Changes to a minibinder against a SnoaL-like domain-containing protein

Target, a SnoaL-like domain-containing protein: MANQFEEVIAKAYTAFNERKIDNALSTMQPDVQWSKAWEGGYISGHDEIKKYWTRQWTEINPKVDPVGFNQRENGSLEVKVHQNVKDLQNNILFDGFVKHVYTFQNGLIKTMDIELVENN

Starting binder: QESIKEALRRVARKMLRSDDPEVREAGRIILEMLEKGKPPSDKIRQMLGLSPEEAEELRRALSKGPEDMSAREKVLLFRLLQRAMELAQ

Predicted complex (target, then binder):
């Protein structure tokens, strides 16, 4: 049975895949800290996430599908994600798994981190 | 959040401890790419799953600061990182 946090996360991914930015942002705290996709550090807040995703979509066409959830002992939610990334000519640039780790505050996403999936 | 360069350096160092001498060499070459911008040899490039064009693209991406990398370059570097992790197992 999916819990409330898994439903919040699923909403965020569905909205991202549909390019419905405001729906995705509605799952997040105003001061959310979002990992910058392996470039190091975080982007903070809704406006900066919107800029980051909008810029990204001018170069690549990512699709991110959650395929598993695991709640860690510290309360964070680990999500195994199937990530498919195409260029704008529909060539596949990446197809594989990544791990996203979320924390929550007041029922909304507070932080997102990316971790490597060592058992692909 | 760890950067792509930091993660790749960490995995390359793990590769240096592999029982496979070719994996150890690949790890050493990855570290040279990160530190000196040197291209890999054809043998190592193929082992890393890179076309000649992709290897040159990666070399250029590694010379940039993180905010200057394109989304395509980040995806390519992430592909390299995943391949390095497979080899490091």
């Amino acid at each position: 049975m999916a819990n409330q946090f898994e439903e919040v996360i699923a909403k965020a991914y569905t909205a991202f895949n549909e390019r419905k930015i405001d729906n995705a942002l509605s799952t997040m705290q105003p001061d959310v800290q979002w990992s910058k996709a392996w470039e190091g550090g975080y982007i903070s807040g809704h406006d900066e996430i919107k800029k980051y995703w909008t810029r990204q979509w001018t170069e690549i066409n990512p699709k991110v599908d959650p395929v598993g959830f695991n709640q860690r002992e510290n309360g964070s939610l680990e999500v195994k994600v199937h990530q498919n990334v195409k260029d704008l000519q529909n060539n596949i640039l990446f197809d594989g798994f990544v791990k996203h780790v979320y924390t929550f505050q007041n029922g909304l996403i507070k932080t997102m981190d990316i971790e490597l999936v060592e058992n692909n | 959040q760890e950067s792509i360069k930091e993660a790749l350096r960490r995995v390359a160092r793990k590769m240096l401890r592999s029982d496979d001498p070719e994996v150890r060499e690949a790890g050493r070459i990855i570290l040279e790419m990160l530190e000196k911008g040197k291209p890999p040899s054809d043998k190592i490039r193929q082992m890393l799953g890179l076309s000649p064009e992709e290897a040159e693209e990666l070399r250029r991406a590694l010379s940039k600061g993180p905010e200057d990398m394109s989304a395509r370059e980040k995806v390519l570097l992430f592909r390299l990182l995943q391949r390095a992790m497979e080899l490091a197992q």

All structures and outcomes here were computed predictions, and none was tested by experiment.

The first candidate changed Arg72 to Gly and Gln89 to Ile in the starting binder, the initial reference. Arg72, in helix 5, had formed a salt bridge with target Asp87 and rested against Leu93, while Gln89 had grazed target Glu118. The variant's predicted affinity decreased sharply. No reliable bound structure emerged. Losing the bridge and putting a flexible glycine in a helix may both have contributed.

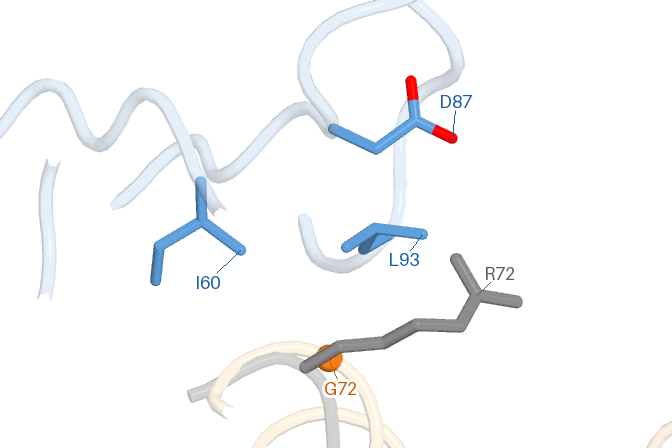
Arg72 to Gly, with the old side chain gray, the new residue orange and target Ile60, Asp87 and Leu93 blue. Only one of the repeated predictions is pictured each time, with dashes for its possible hydrogen bonds; only those that persist from model to model count as bonds in the text.

Ser3 to Glu and Pro66 to His altered binder loops. Ser3 had brushed target Trp38, Glu39 and Gly40, and Pro66 had lain against Glu39. The pair was neutral for predicted binding. Glu3 only skimmed Gly40, and His66 kept the Glu39 contact, suggesting that either ring could serve there.

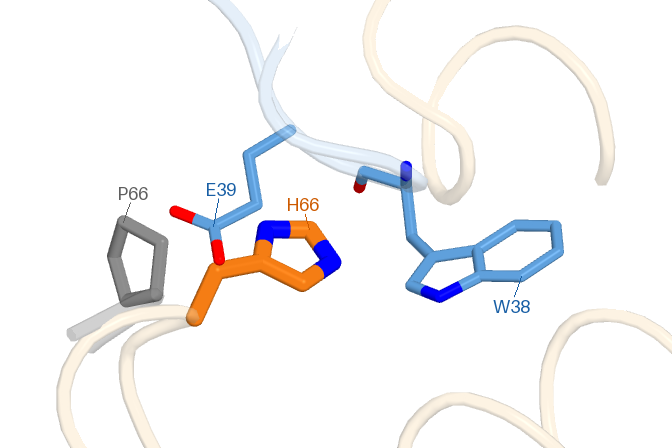
Pro66 to His, beside target Trp38 and Glu39.

Gln1 to Val came with Gln82 to Trp. The binder's terminal Gln1 had hydrogen-bonded to target Ser35, Gly41 and Ile114 and touched Tyr42. Gln82, in helix 5, had met target Phe94 and hydrogen-bonded to the Phe97 backbone. Modelled binding was probably indistinguishable from the reference. Val1 kept only faint contacts, but Trp82 lay against target Phe94 and Gly96 and binder Met85 reached Val117, perhaps offsetting the lost bonds.

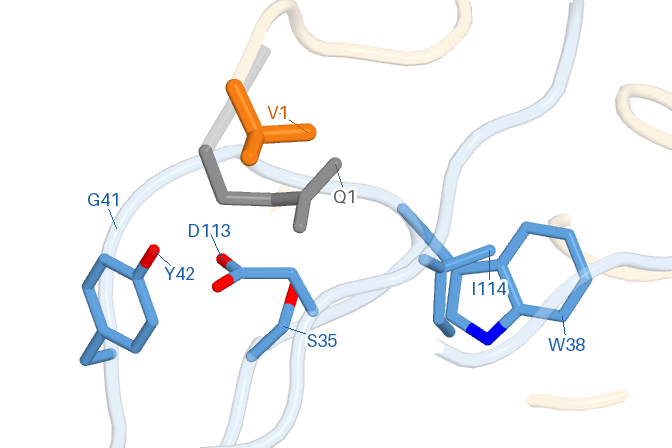
Gln1 to Val, near target Ser35, Gly41, Tyr42 and Ile114.

Next came Ala71 to Asn and Lys74 to Asn in helix 5. Ala71 had touched target Gln56, Glu59 and Ile60, and Lys74 had formed a salt bridge with target Glu39. Predicted binding stayed level. Asn71 added a hydrogen bond to Glu59 and Asn74 met target Trp38, while a new salt bridge from binder Arg10 to target Glu118 may have helped replace the old one.

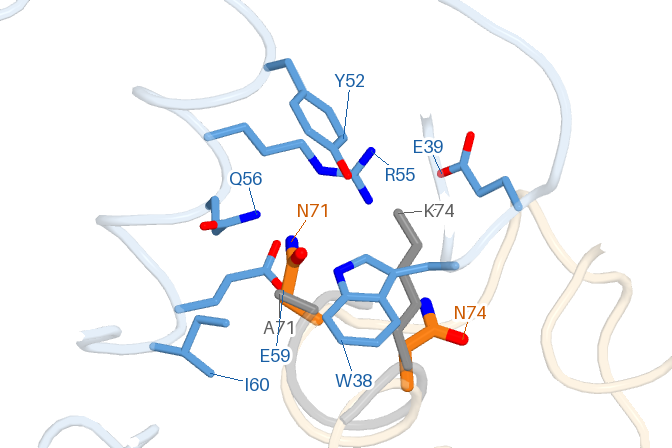
Ala71 to Asn and Lys74 to Asn, with target Trp38, Glu39, Gln56, Glu59 and Ile60.

Arg79 to Ile and Gln82 to Glu replaced helix 5 residues that had both leaned on target Phe94. Computed affinity decreased. Ile79 scarcely reached Phe94, Glu82 lacked the bond to target Phe97, and binder Val75 lost touch with target Val85. The helix probably fitted this hydrophobic patch less closely.

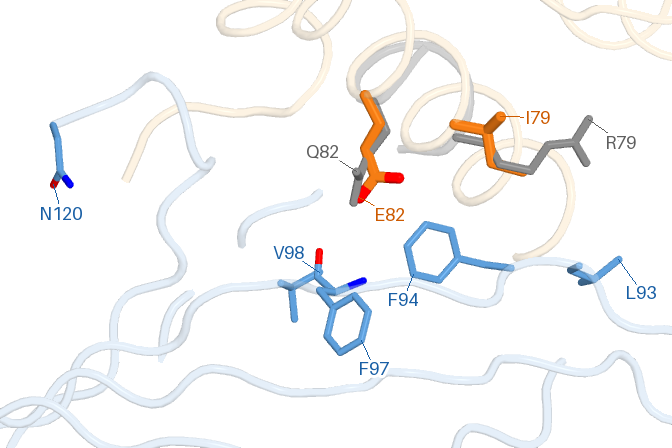
Arg79 to Ile and Gln82 to Glu, facing target Leu93, Phe94 and Phe97.

Gln1 to His was paired with Ser70 to His. Gln1 had made its bonds around target Ser35, and the loop residue Ser70 had grazed target Glu59. Together they were a neutral change for modelled binding. His1 retained only target Tyr42, whereas His70 hydrogen-bonded to Glu59 and binder Val75 reached target Ile60, so gains may have balanced losses.

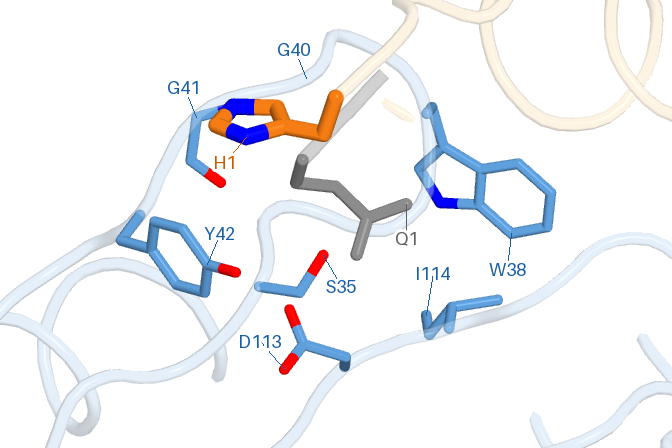
Gln1 to His, near target Ser35, Gly41, Tyr42 and Ile114.

Arg72 to Phe and Leu81 to Trp replaced the helix 5 partners of target Asp87 and Leu116, respectively. The candidate was predicted to bind about as tightly as the reference. Phe72 gave up the salt bridge but stayed against target Leu93, and Trp81 stayed against Leu116, with contacts both gained and lost elsewhere. The bridge seemed dispensable in this combination.

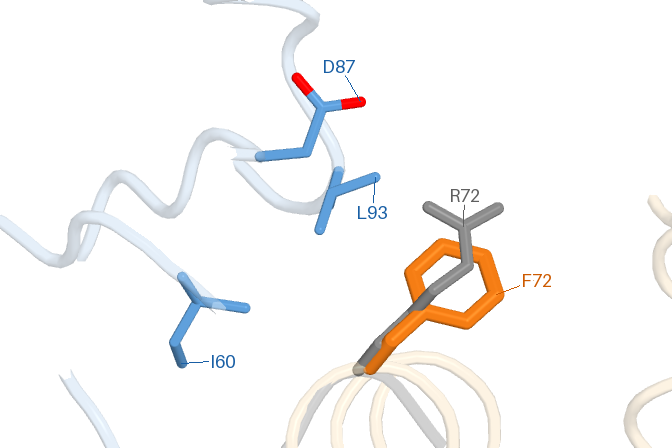
Arg72 to Phe, beside target Ile60, Asp87 and Leu93.

Arg72 to Phe was then combined with Gln1 to Met, at the positions that had bonded to target Asp87 and Ser35, respectively. Predicted binding dropped. Phe72 again met target Leu93, and Met1 made only glancing contacts. Each position had tolerated replacement in other pairings, so losing polar bonds at both without a gain elsewhere may have been too costly.

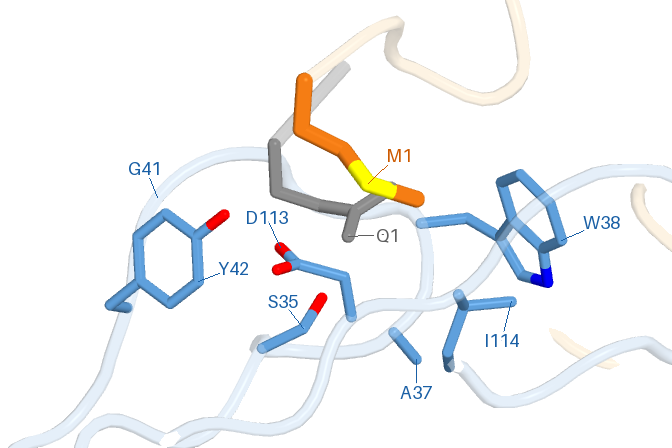
Gln1 to Met, near target Ser35, Ala37 and Ile114.

Glu67 to Tyr accompanied Arg79 to Leu. Glu67, in a loop, had skimmed target Glu39 and Arg55, and Arg79 had rested on target Phe94. The variant's expected affinity decreased. Tyr67 settled against Glu39, Leu79 kept Phe94, and more of the binder reached target Trp38. These contacts did not explain the decline, although it echoed the earlier candidate lacking Arg79.

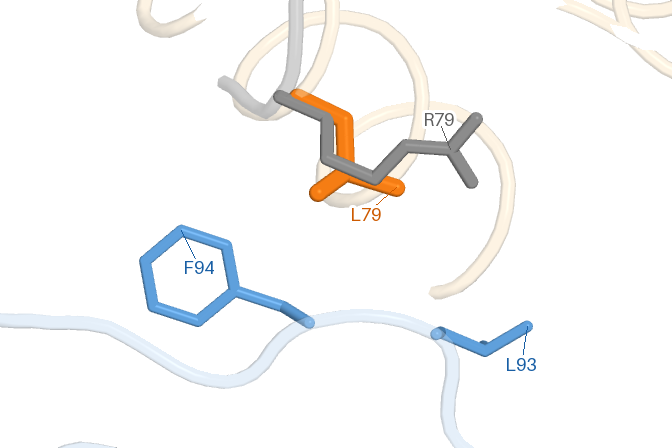
Arg79 to Leu, facing target Leu93 and Phe94.

Gln82 to Ser and Glu86 to Gln followed in helix 5. Gln82 had engaged target Phe94 and Phe97, while Glu86 had no lasting partner. The pair was an improvement for predicted binding and became the reference. Ser82 only brushed Phe94, and Gln86 grazed target Asn119 and Asn120, so the contacts offered little explanation. Removing a negative charge near target Glu118 may have helped.

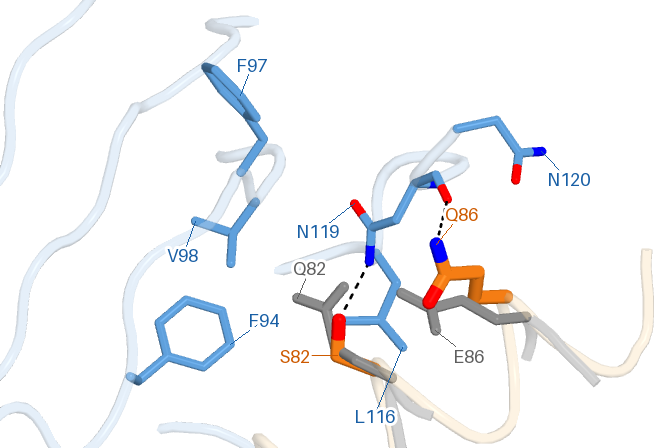
Gln82 to Ser and Glu86 to Gln, with target Phe94, Phe97, Asn119 and Asn120.

Ser3 to Asn and Val75 to Trp were made on this new reference. Ser3 had lain loosely by target Glu39, and Val75, in helix 5, had nestled among target Ile60, Val85 and Leu93. Modelled binding was probably looser than the reference. Asn3 met Glu39 and Trp75 spread to target Trp38, Gln83 and Phe94, but Leu93 lost its contact with binder Arg72 and its backbone hydrogen bond with binder Arg79. The large indole may have displaced its neighbours.

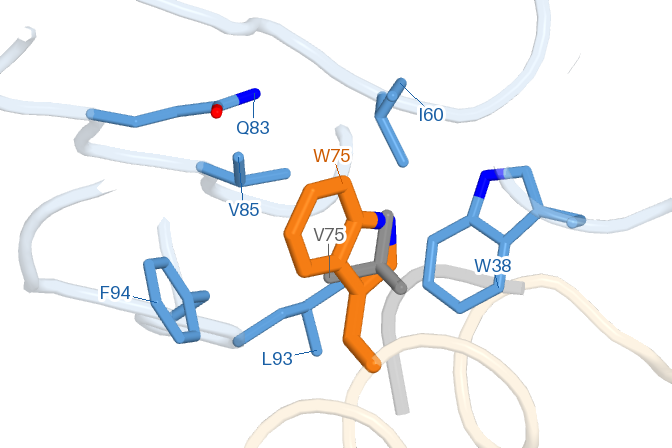
Val75 to Trp, among target Trp38, Ile60, Gln83, Val85, Leu93 and Phe94.

Leu58 to Ile came with Met85 to His. Leu58, in helix 4, had made no persistent target contact, and Met85, in helix 5, had touched target Leu116. Predicted binding rose, and both changes were carried forward. Ile58 remained off the interface, while His85 kept Leu116 and hydrogen-bonded to the backbone of target Val117. That added bond was a plausible cause, though the changes were not separated.

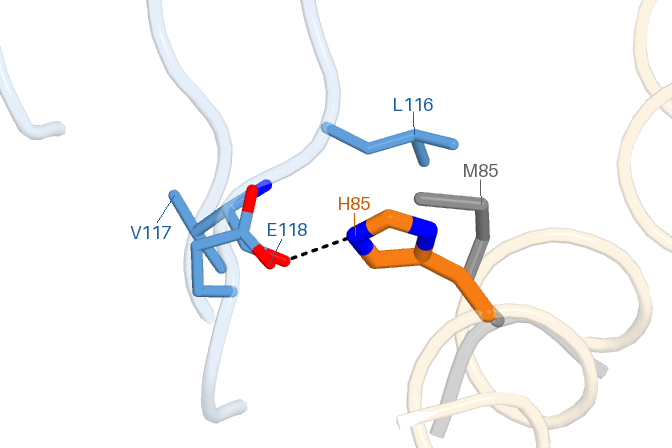
Met85 to His, beside target Leu116, Val117 and Glu118.

Ser3 to Thr and Ser63 to Gly changed, respectively, a loop residue lightly touching target Glu39 and a helix 4 residue outside the interface. Computed affinity was maintained. Thr3 made fuller contact with Glu39 while binder Gln1 slipped from target Ser35, apparently an even trade.

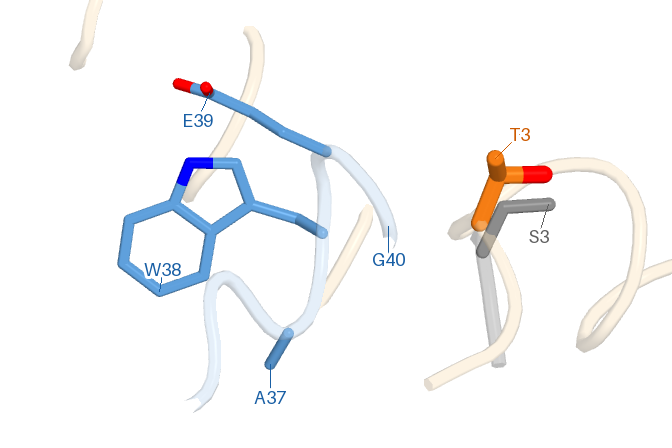
Ser3 to Thr, near target Ala37, Trp38, Glu39 and Gly40.

Phe78 to Val and Arg79 to Phe altered the middle of helix 5. Phe78 had contacted target Trp38, Phe94, Val98 and Leu116, and Arg79 had bonded to the target's Leu93 backbone. The pair was a large setback for predicted binding. Val78 no longer reached Val98 or Leu116, and Phe79 kept Phe94 without the hydrogen bond. Both an underfilled hydrophobic site and the missing bond could have mattered.

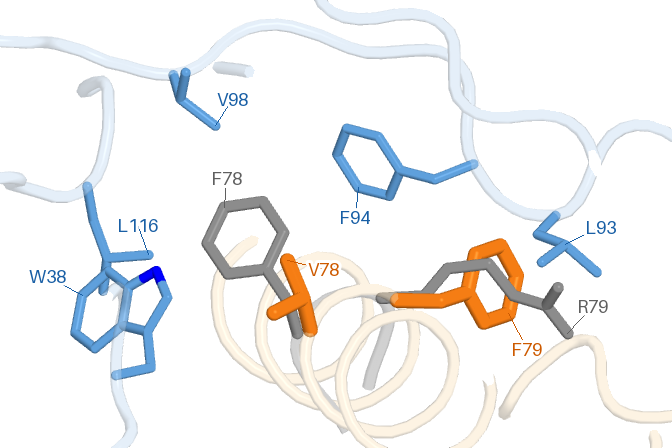
Phe78 to Val and Arg79 to Phe, with target Trp38, Leu93, Phe94, Val98 and Leu116.

Ile4 to Phe was paired with Ser82 to Val. Ile4, in helix 1, had lain against target Trp38, their backbones hydrogen-bonded, and Ser82 had only skirted target Phe94. The candidate was predicted to be probably tighter than the reference and replaced it. Phe4 preserved both Trp38 interactions and Val82 sat against Phe94, although binder Gln1 lost several contacts. Better nonpolar coverage of these aromatic rings was a likely reason.

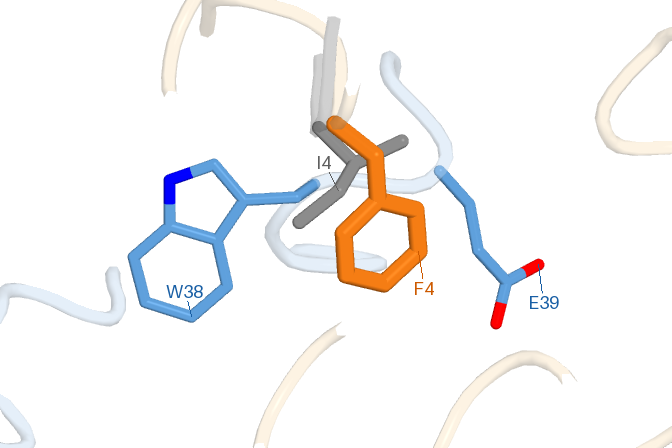
Ile4 to Phe, beside target Trp38 and Glu39.

Phe4 to Ile and His85 to Met restored starting residues where the binder had engaged target Trp38 and Val117, respectively. Modelled binding dropped steeply. Ile4 still held Trp38, and Met85 touched target Leu116 without bonding to Val117. The result suggested that Phe4, His85 or both contributed substantially.

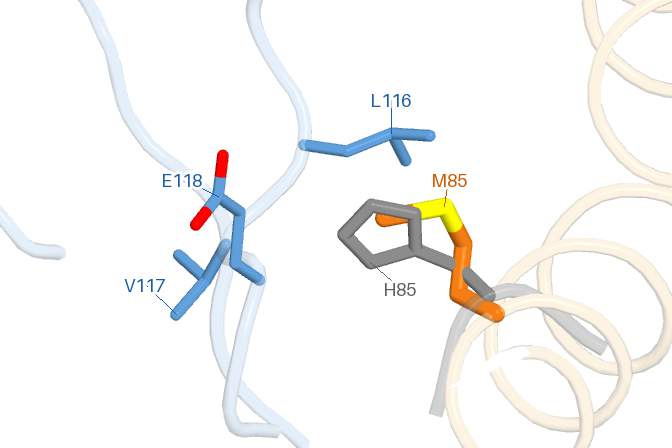
His85 to Met, beside target Leu116, Val117 and Glu118.

Ser70 to Thr came with His85 to Glu. Ser70 had brushed target Glu59, and His85 had engaged target Leu116 and Val117. The variant's predicted affinity decreased. Thr70 behaved much like serine, while Glu85 kept Leu116 but lost the Val117 hydrogen bond. That loss, or repulsion from target Glu118, may have been responsible.

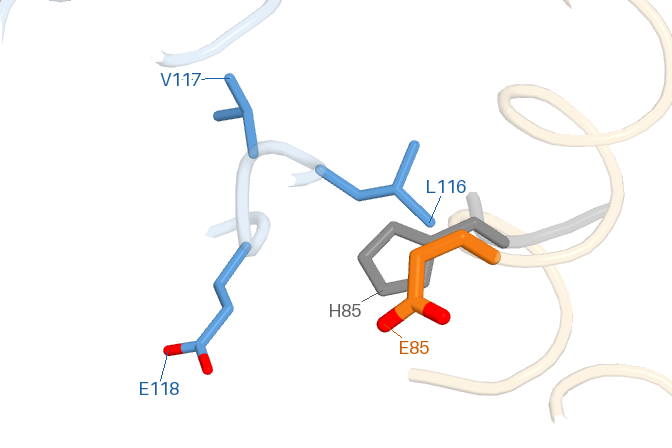
His85 to Glu, beside target Leu116, Val117 and Glu118.

Arg72 to Met and Val75 to Glu replaced the partner of target Asp87 and the residue lodged among target Ile60, Val85 and Leu93. Together they were a major setback for predicted binding. Met72 kept only Leu93, and Glu75 lost Ile60. Beyond the missing salt bridge, placing a carboxylate among hydrophobic side chains was probably costly.

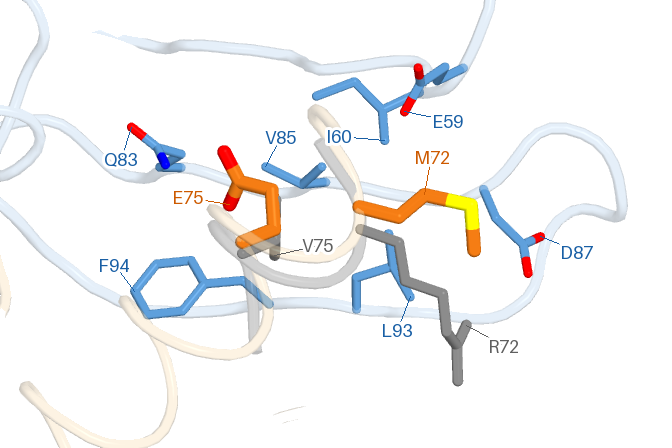
Arg72 to Met and Val75 to Glu, with target Ile60, Val85, Asp87 and Leu93.

The best design overall carried Ile4 to Phe, Leu58 to Ile, Gln82 to Val, Met85 to His and Glu86 to Gln. Its interface was confidently modelled, and it was predicted to bind far better than the starting binder.

Final binder: QESFKEALRRVARKMLRSDDPEVREAGRIILEMLEKGKPPSDKIRQMLGLSPEEAEEIRRALSKGPEDMSAREKVLLFRLLVRAHQLAQ

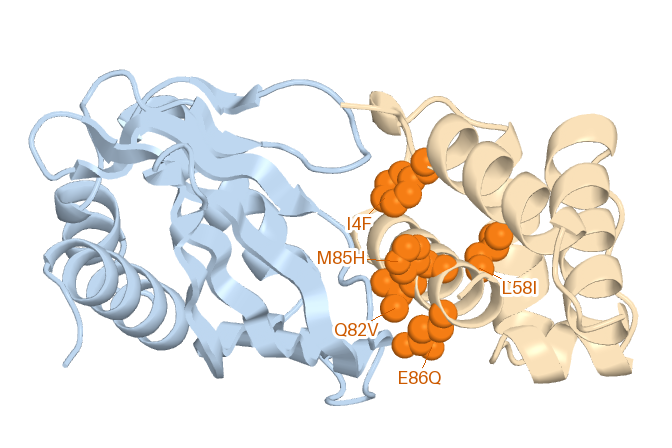
The whole final complex, with the target pale blue, the binder pale orange and side chains that differ from the start as orange spheres.

The predictions favored an interface carried mainly by helix 5 of the binder: a compact, nonpolar Val75 among target Ile60, Val85 and Leu93, an aromatic Phe78 against target Trp38, Phe94 and Val98, and hydrophobic Leu81 and Val82 against target Leu116 and Phe94. From helix 1, Phe4 also covered Trp38. Around this core they favored polar side chains, with binder His85 and Arg79 bonding to the target backbone at Val117 and Leu93, and an uncharged Gln86 by target Asn120. The salt bridges from binder Arg72 to target Asp87 and from binder Lys74 to target Glu39 seemed replaceable when other contacts were gained, and binder positions 3 and 66 appeared tolerant. The predictions disfavored bulk or negative charge at binder position 75, glycine at 72, a small residue at 78, nonpolar replacements for Arg79 and the loss of His85. Because the changes came in pairs, each single-position preference remained an inference.